Antibody variants against a ferritin-like diiron protein

The starting design is an antibody Fv, a pair of heavy and light variable domains, set against a mostly helical surface of a ferritin-like diiron domain-containing protein from Actinomycetes. Every structure and outcome here is computed, and no binding was measured.

Target sequence: MATGETGFTDVEFDLISVQYHSLKAGHDYGQYVRDAENAGRDDIASFFREVMQQDSERAHRCHQYLGEIMSAKGGQPG

Starting design: VH: QVQLQQWGAGLLKPSETLSLTCAVYGGSLSGYLWSWIRQPPGKGLEWIGEINQFGIANYNPSLKSRVTMSVDTSKNQFSLKVSSVTAADTAVYFCARESFDPETSDVWGKGTTVTVSS VL: QSVLTQPPSASGTPGQRVSISCSGSSSDMEGALVWWYQQLPGTAPKLLIFFNRFRPSGVPDRFSGSKSGTSASLAISGLRSEDEADYYCAALLFDTPTWVFGTGTKVTVL

Predicted structure:
């Protein structure tokens, strides 16, 4: 199944899309951690912190791959 | 085709609360982020904040202490409040849908002019 | 507060290519994603470019975007009189993530 439903088959677009969504989701979970703590559910707060870290790591990995792809293109007009 | 209709009070006195509403027609709030952006007369654009269908918001750090956004999914609307306004808050205020899909054009409201008297 | 700097103005004659830069600190622009908007007088902005270089449906391919290092660029090839407008970059900053608009560029068609 092709990634995304945009009609694009561009790996750069796919990586940027994943990076964008990871950044947006990761930021939201800070509020979720606080909500879980206020509800006395430190186990759920810990889970949300793990998700935040995973989203942040995913965004950084997307950035690294994008850097590699851009380097492979860097000697070509573009 | 998604369209945004916005409204709210256009003339305020200092210290009042600015309140604007944006209604979404021809589409759903779900799956998108919804923004407020303002533009002072003769100046550039300033992002105020964004909100999703669950009411989770993210704000411009310089405005965060005075800004609240909310969503009403039953009315398919989202709203902005800016407290303690001054003349510096005089601007055209736009609501918009963030676009990240090449198949979908971005969508902006037509703008609401807000003037804060001196 | 993060700032994205654009030239205040740019100009060209019909048929020419005009380029607009959008610069920020390396901490702001490294990893940032860039959008470009066109604003005709008295109207809301219209999206031209998202995700650094991609065009939404309906935007002519004479508009192109690129991003390299701490700078992004919008190019308008085949300049037309209807391109006379204000142009803004907007960046989604990687760490926050928050949006910052550029200072804006007025494009004049001579």
């Amino acid at each position: 199944m092709a990634t995304g439903e945009t009609g694009f088959t561009d790996v750069e677009f796919d990586l940027i899309s994943v990076q964008y969504h990871s950044l947006k989701a990761g930021h939201d979970y800070g509020q979720y951690v606080r909500d879980a703590e206020n509800a006395g559910r430190d186990d759920i707060a810990s889970f949300f912190r793990e998700v935040m870290q995973q989203d942040s790591e995913r965004a950084h990995r997307c950035h690294q791959y994008l850097g590699e792809i851009m380097s492979a293109k860097g000697g070509q007009p573009g | 085709q998604v369209q945004l209709q916005q409204w709210g009070a256009g003339l305020l006195k200092p210290s009042e609360t600015l309140s604007l509403t944006c209604a979404v027609y021809g589409g759903s709030l779900s799956g998108y982020l919804w923004s407020w952006i303002r533009q002072p007369p003769g100046k550039g654009l300033e992002w105020i904040g964004e909100i999703n269908q669950f009411g989770i918001a993210n704000y411009n750090p310089s405005l965060k202490s005075r800004v609240t956004m909310s969503v009403d999914t039953s009315k398919n609307q989202f709203s902005l409040k800016v407290s303690s306004v001054t003349a510096a808050d005089t601007a055209v205020y736009f609501c918009a849908r963030e676009s990240f899909d090449p198949e979908t054009s971005d969508v902006w409201g037509k703008g609401t002019t807000v003037t804060v008297s001196s | 507060q993060s700032v994205l700097t654009q030239p205040p103005s740019a100009s060209g004659t019909p048929g020419q290519r005009v380029s607009i830069s959008c610069s920020g600190s390396s901490s702001d622009m490294e990893g940032a994603l860039v959008w470009w908007y066109q604003q005709l007088p008295g109207t809301a902005p219209k999206l031209l470019i998202f995700f650094n270089r991609f065009r939404p449906s309906g935007v002519p391919d004479r508009f192109s975007g690129s991003k390299s290092g701490t700078s992004a660029s919008l190019a308008i090839s085949g300049l037309r009189s209807e391109d006379e407008a204000d142009y803004y970059c907007a960046a989604l900053l990687f760490d926050t993530p928050t949006w910052v608009f550029g200072t804006g560029t007025k494009v004049t068609v001579l």

Numbering runs sequentially along each chain, without an antibody numbering scheme. Binder residues are marked heavy or light, and all others belong to the target.

Near the centre of the site, light L33, W35, F51 and L92 surround target Y20, which also forms a hydrogen bond with heavy E98. Nearby, target K24 makes salt bridges with heavy E50 and E98. On one flank, light F50, F51 and F54 gather around target F13. On the other, light F94 and E30 reach the helix bearing target H60 and H63. Each mutant is built from and compared with the reference, the best design so far.

1. The first mutant changes the light chain from E to Y at position 30 and from L to F at position 92. The glutamate forms a hydrogen bond with target H63, and the leucine rests against Y20 and K24. The pair ranks lower, and the starting design remains the reference. The model cannot place this mutant reliably, so contacts offer no explanation, and this comparison alone cannot separate the mutations.

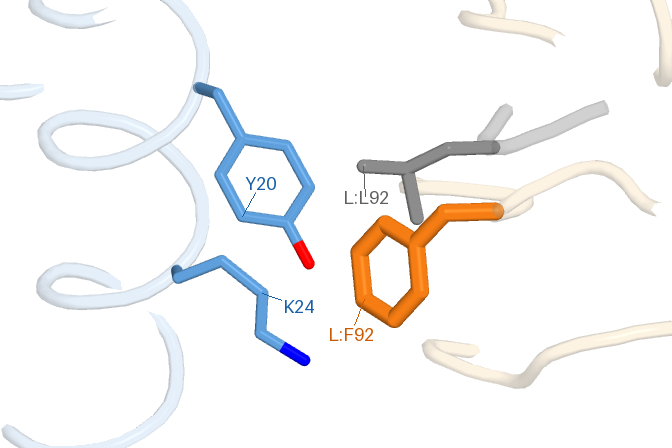
Light L to F at position 92 beside target Y20 and K24, with the old side chain gray, the new one orange and target residues blue. Only one of the repeated predictions is pictured each time, with dashes for its possible hydrogen bonds; the discussion ignores those that don't recur across predictions.

2. In the third heavy-chain loop, the mutation is F to D at position 100, where the ring lies against target Y20 and H21. This mutant is superior by the score and becomes the reference. The aspartate still touches Y20 and now forms a hydrogen bond with H21. A small polar partner probably suits the histidine better than a nonpolar ring does.

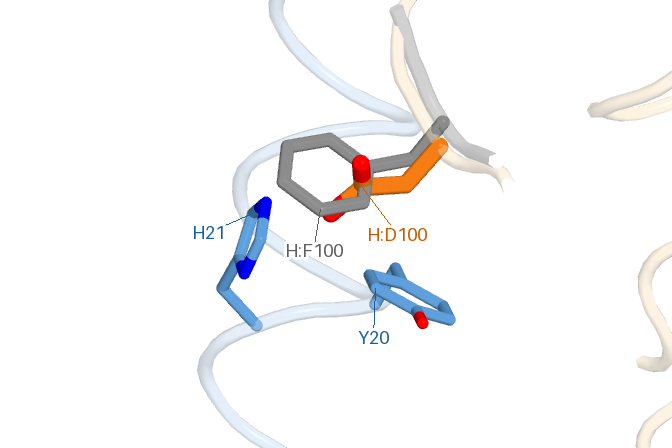
Heavy F to D at position 100, with target Y20 and H21.

3. The heavy chain next takes N to D at position 52, whose amide is hydrogen-bonded to target D28. By the model, the mutant is less likely to bind, and the asparagine stays. The new carboxylate sits near that of D28, while heavy N58 loses its hold on target H27 and heavy E98 its packing against Y20. Repulsion between the acids may unsettle the surrounding interface.

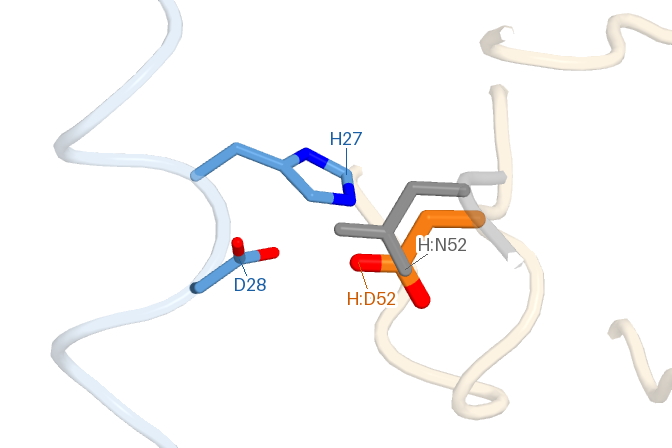
Heavy N to D at position 52, with target H27 and D28.

4. The mutation F to V at position 50 of the light chain replaces a framework residue that leans on target F13. It ranks lower and is dropped. Valine makes no lasting contact with the target, and although some packing appears elsewhere, heavy D100 loses its hydrogen bond to H21. The shorter side chain seems unable to reach F13, suggesting that framework residues can matter alongside the loops.

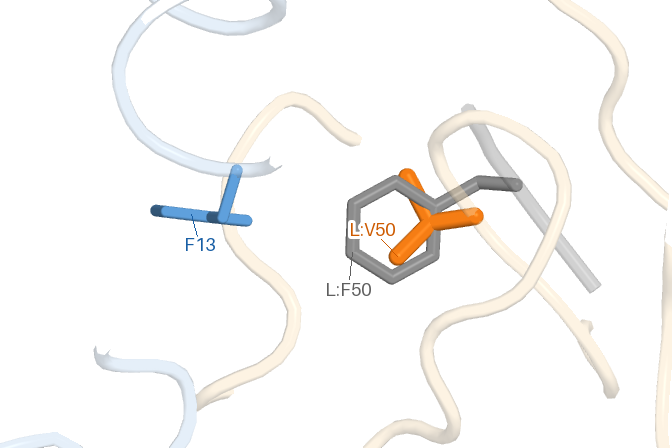
Light F to V at position 50, with target F13.

5. Two light-chain mutations come together, R to D at position 53 and F to V at position 94. The arginine forms a salt bridge with target E12 but lies near the positive K73, and the phenylalanine nestles among Q19, L23, A59, H60 and H63. The result is inferior by the score, so neither is kept. Aspartate puts a negative charge beside E12, and valine reaches only L23. Repulsion, lost packing or both could be responsible.

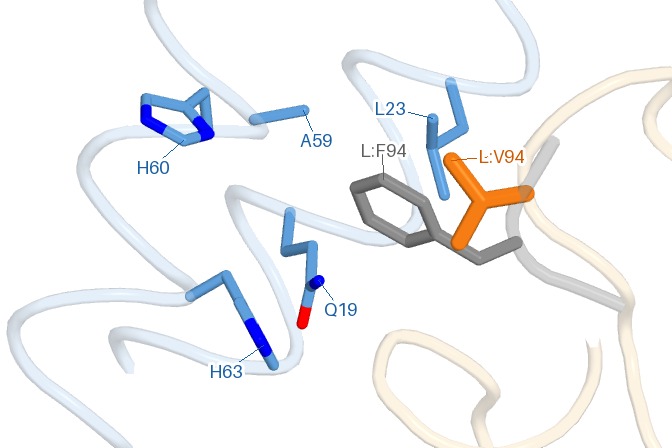
Light F to V at position 94, with target Q19, L23, A59, H60 and H63.

6. The light chain now receives F to W at position 94, replacing the same ring among target Q19, L23, A59, H60 and H63. This mutant ranks about level with the reference, which is retained. Tryptophan touches all the same residues. The site apparently has room for a larger aromatic group but gains little from it.

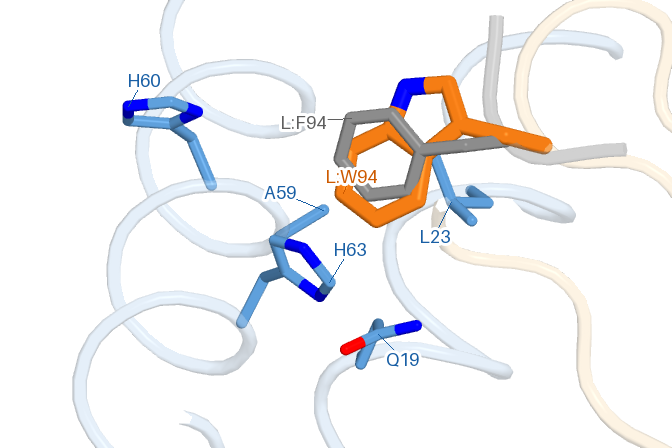
Light F to W at position 94, with target Q19, L23, A59, H60 and H63.

7. In the second light-chain loop, F to L at position 51 alters a residue lying across target F13, I16, S17 and Y20. The mutant is far less likely to bind, by the model, and is set aside. No dependable arrangement of the complex emerges. Since leucine is also hydrophobic, a reasonable inference is that the broad, flat ring is needed to span these successive helical turns.

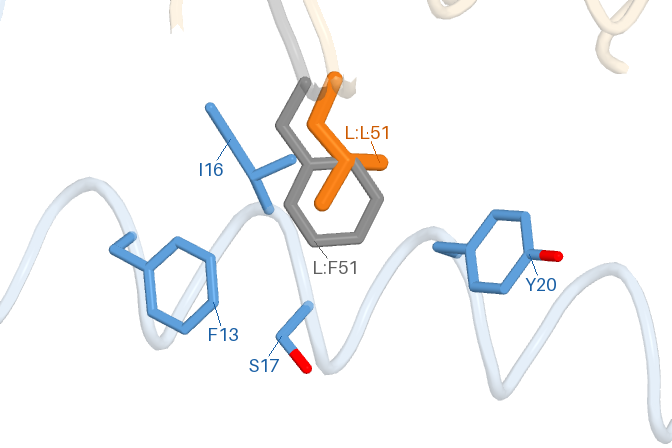
Light F to L at position 51, with target F13, I16, S17 and Y20.

8. The next mutation is L to H at position 33 of the light chain, where leucine contacts target I16 and Y20. By the score it is inferior, and the reference stands. Histidine keeps I16 and forms a hydrogen bond with Q19, but leaves Y20. Hydrogen bonds from heavy N58 to target H27 and from light E30 to target H63 also disappear. The new polar contact probably cannot repay the disruption.

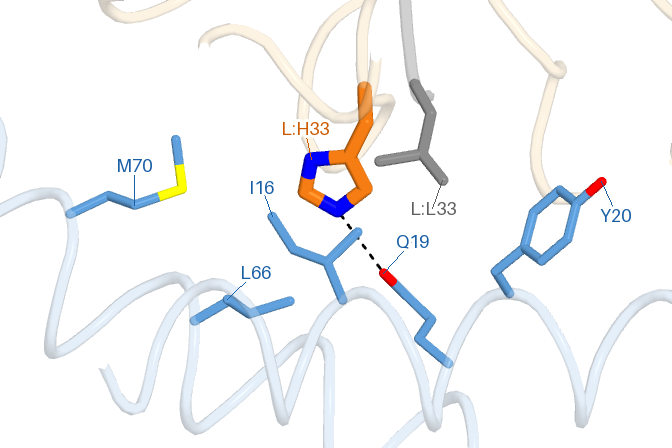
Light L to H at position 33, with target I16, Q19, Y20, L66 and M70.

9. The light chain changes from F to G at position 54, a residue in contact with target F13. This mutant ranks far lower and is discarded. Its placement is too uncertain for contacts to be read. Glycine removes the ring and frees the backbone, so it may both open the aromatic cluster around F13 and loosen the loop.

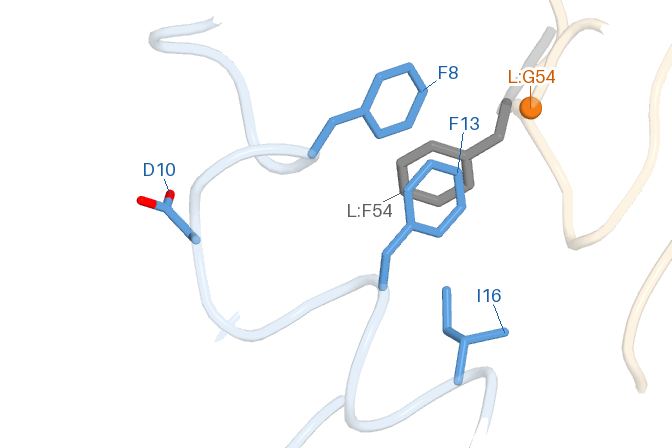
Light F to G at position 54, with target F8, D10, F13 and I16.

10. This mutant combines heavy E to W at position 50 with light E to T at position 30. The heavy glutamate pairs with the charge of target K24, and the light one is hydrogen-bonded to H63. The combination is far inferior by the score and goes no further. The model finds no trustworthy pose. Replacing a partner of K24 with a bulky neutral ring is a plausible cause, but neither mutation is tested alone.

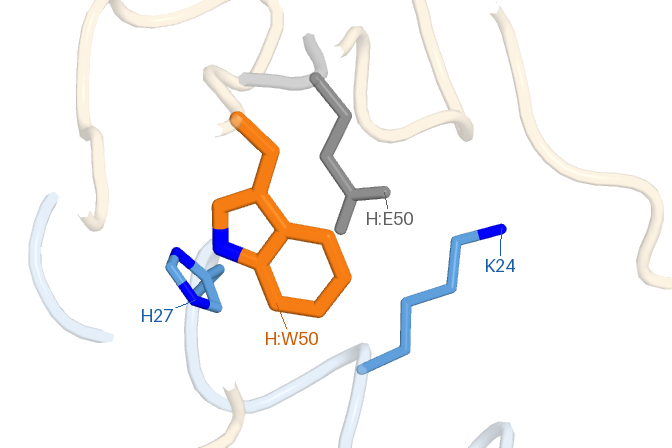
Heavy E to W at position 50, with target K24 and H27.

11. In the heavy chain, P to D at position 102 replaces a proline that touches target F13. By the model, binding is about as likely as before, and the reference is unchanged. Aspartate lies against T6 and F8 instead, and light F50 and F54 also pick up target F8. The contacts gained may roughly balance what is lost.

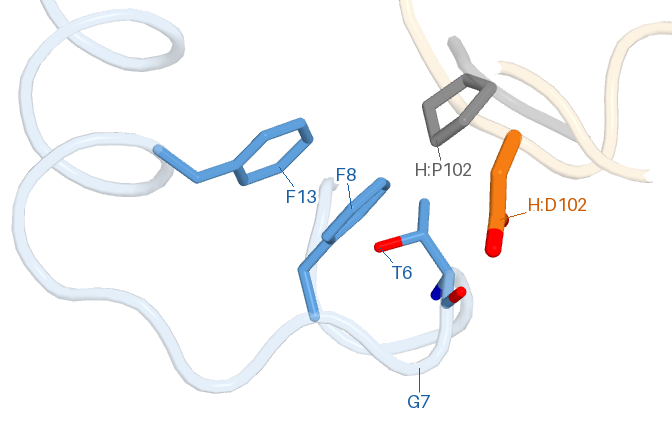
Heavy P to D at position 102, with target T6, G7, F8 and F13.

12. Heavy E to D at position 103 is paired with light F to L at position 51. The glutamate has no persistent target contact in the reference, whereas the phenylalanine covers F13, I16, S17 and Y20. The mutant ranks far lower, and both mutations are left behind. Its binding geometry is unresolved, but the light-chain mutation caused a similar fall alone in mutant 7 and is the likely cause here.

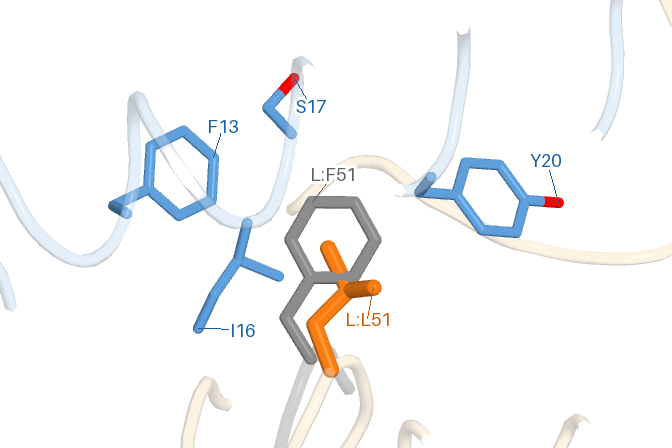
Light F to L at position 51 in the double mutant, with target F13, I16, S17 and Y20.

13. The light chain takes E to Y at position 30 alone, replacing the glutamate that touches and hydrogen-bonds to target H63. The model rates this mutant more likely to bind, and it becomes the reference. Tyrosine rests against H63 and forms a hydrogen bond with H60, so a ring tipped with a hydroxyl seems well suited to these histidines. This points to light L to F at position 92 as the liability in mutant 1, perhaps through crowding, although that mutant also lacked heavy D100.

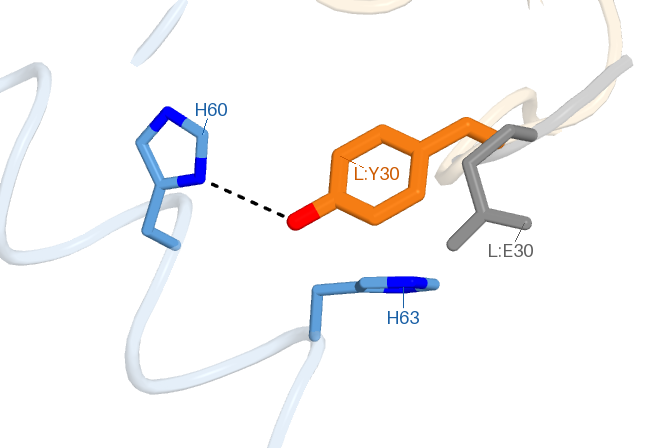
Light E to Y at position 30, with target H60 and H63.

14. In the third light-chain loop, the mutation is P to Q at position 97, where proline meets target L23 and H27. The two designs are comparable by the score, and proline is retained. Glutamine keeps only L23, and heavy I56 loses touch with target Q31. These peripheral contacts appear to contribute little.

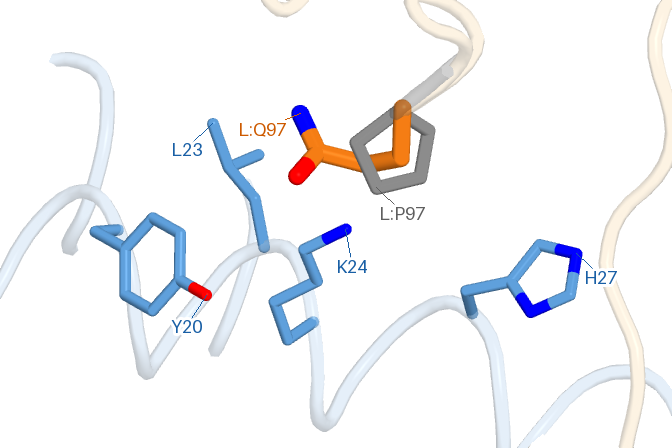
Light P to Q at position 97, with target Y20, L23, K24 and H27.

15. The mutation R to L at position 55 of the light chain replaces a residue with no stable target contact. The ranking hardly moves, so the reference stays. Leucine only grazes target F8, and the position probably lies too far out for its charge to matter much.

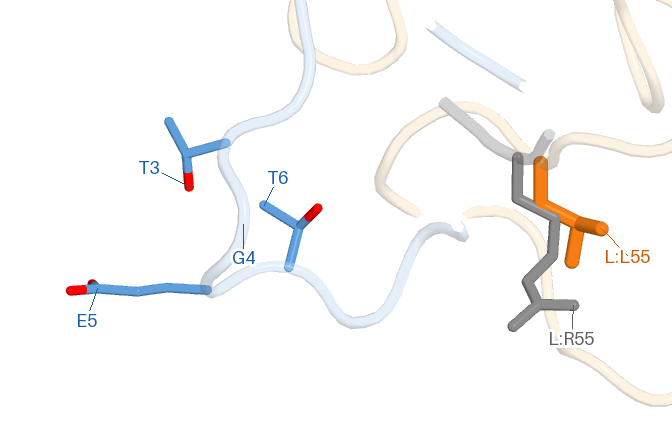
Light R to L at position 55, with target T3, G4, E5 and T6.

16. The light chain changes from F to L at position 94, where the ring now contacts target Q19, L23, A59 and H60. This mutant ranks lower and is not adopted. Leucine reaches the same residues and H63 too, but the binder shifts. Light D95 gains a hydrogen bond to target H60, among other new contacts, while light P97 leaves target H27. The contacts alone do not explain the decline, though an aromatic ring may support a more favorable seating.

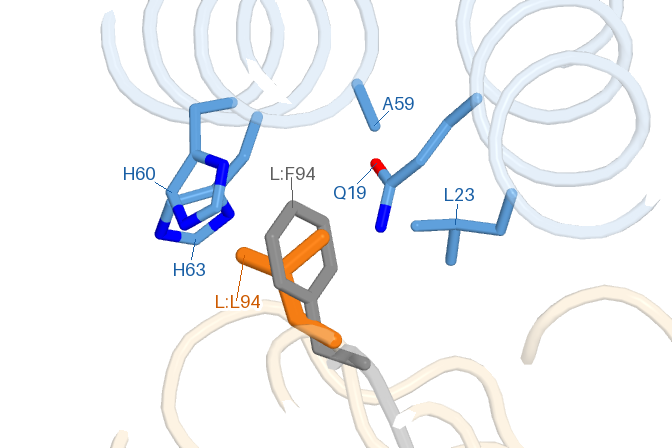
Light F to L at position 94, with target Q19, L23, A59, H60 and H63.

17. Heavy S to I at position 99 comes with light R to S at position 53. The heavy serine makes no consistent target contact, while the arginine lies against E12 in a salt bridge. The mutant is far superior by the score and becomes the reference. Isoleucine likewise stays off the target, and the new serine only brushes E12, but light F54 gains contacts with target T3, T9 and E12. A small neutral neighbor may let that ring settle closer, or isoleucine may steady the heavy loop, and their shares cannot be separated.

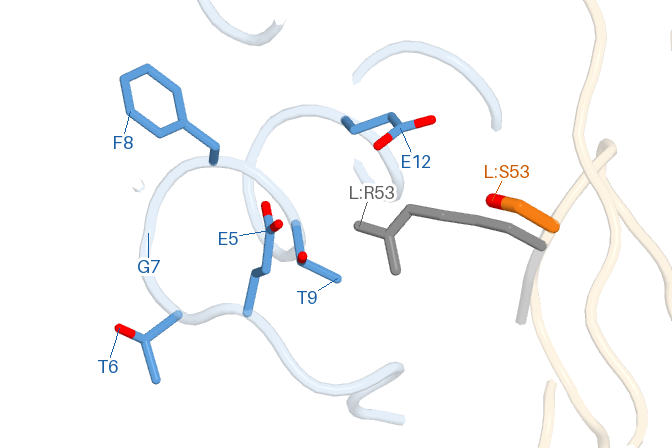
Light R to S at position 53, with target E5, T6, G7, F8, T9 and E12.

Mutant 17 is the best design overall. It carries heavy S to I at position 99 and F to D at position 100, with light E to Y at position 30 and R to S at position 53. It ranks far higher than the start, and its interface is predicted with confidence.

Final design: VH: QVQLQQWGAGLLKPSETLSLTCAVYGGSLSGYLWSWIRQPPGKGLEWIGEINQFGIANYNPSLKSRVTMSVDTSKNQFSLKVSSVTAADTAVYFCAREIDDPETSDVWGKGTTVTVSS VL: QSVLTQPPSASGTPGQRVSISCSGSSSDMYGALVWWYQQLPGTAPKLLIFFNSFRPSGVPDRFSGSKSGTSASLAISGLRSEDEADYYCAALLFDTPTWVFGTGTKVTVL

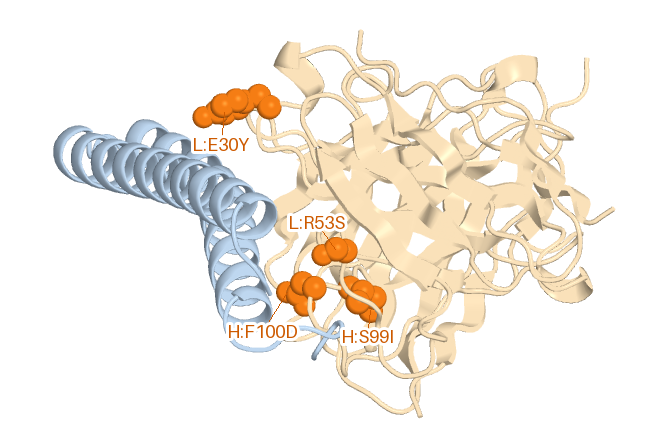
The whole final complex, with the target pale blue, the binder pale orange and side chains that differ from the start as orange spheres.

Against this target, the predictions favor aromatic cover over the helix running through F13, I16 and Y20. Light positions 51 and 54 are especially sensitive to losing phenylalanine, and light 50 also prefers it to valine. Light 94 does best with phenylalanine or tryptophan against target Q19, L23, A59 and H60. Beside Y20, leucine is favored at light 33 and probably at light 92.

Around this core, the predictions favor matched polar partners: aspartate at heavy 100 for target H21, tyrosine at light 30 for target H60 and H63, and a neutral amide at heavy 52 for target D28. Heavy E50 and E98 remain paired with target K24, though neither is tested alone. Serine at light 53 and isoleucine at heavy 99 are favored as a pair, with no need for a salt bridge to target E12. Heavy 102, light 55 and light 97 tolerate the substitutions tried. By the model, the changes to avoid are shrinking the light-chain aromatic side chains, trading packing on target Y20 for a polar contact, and placing an acid beside target D28 or, less certainly, E12.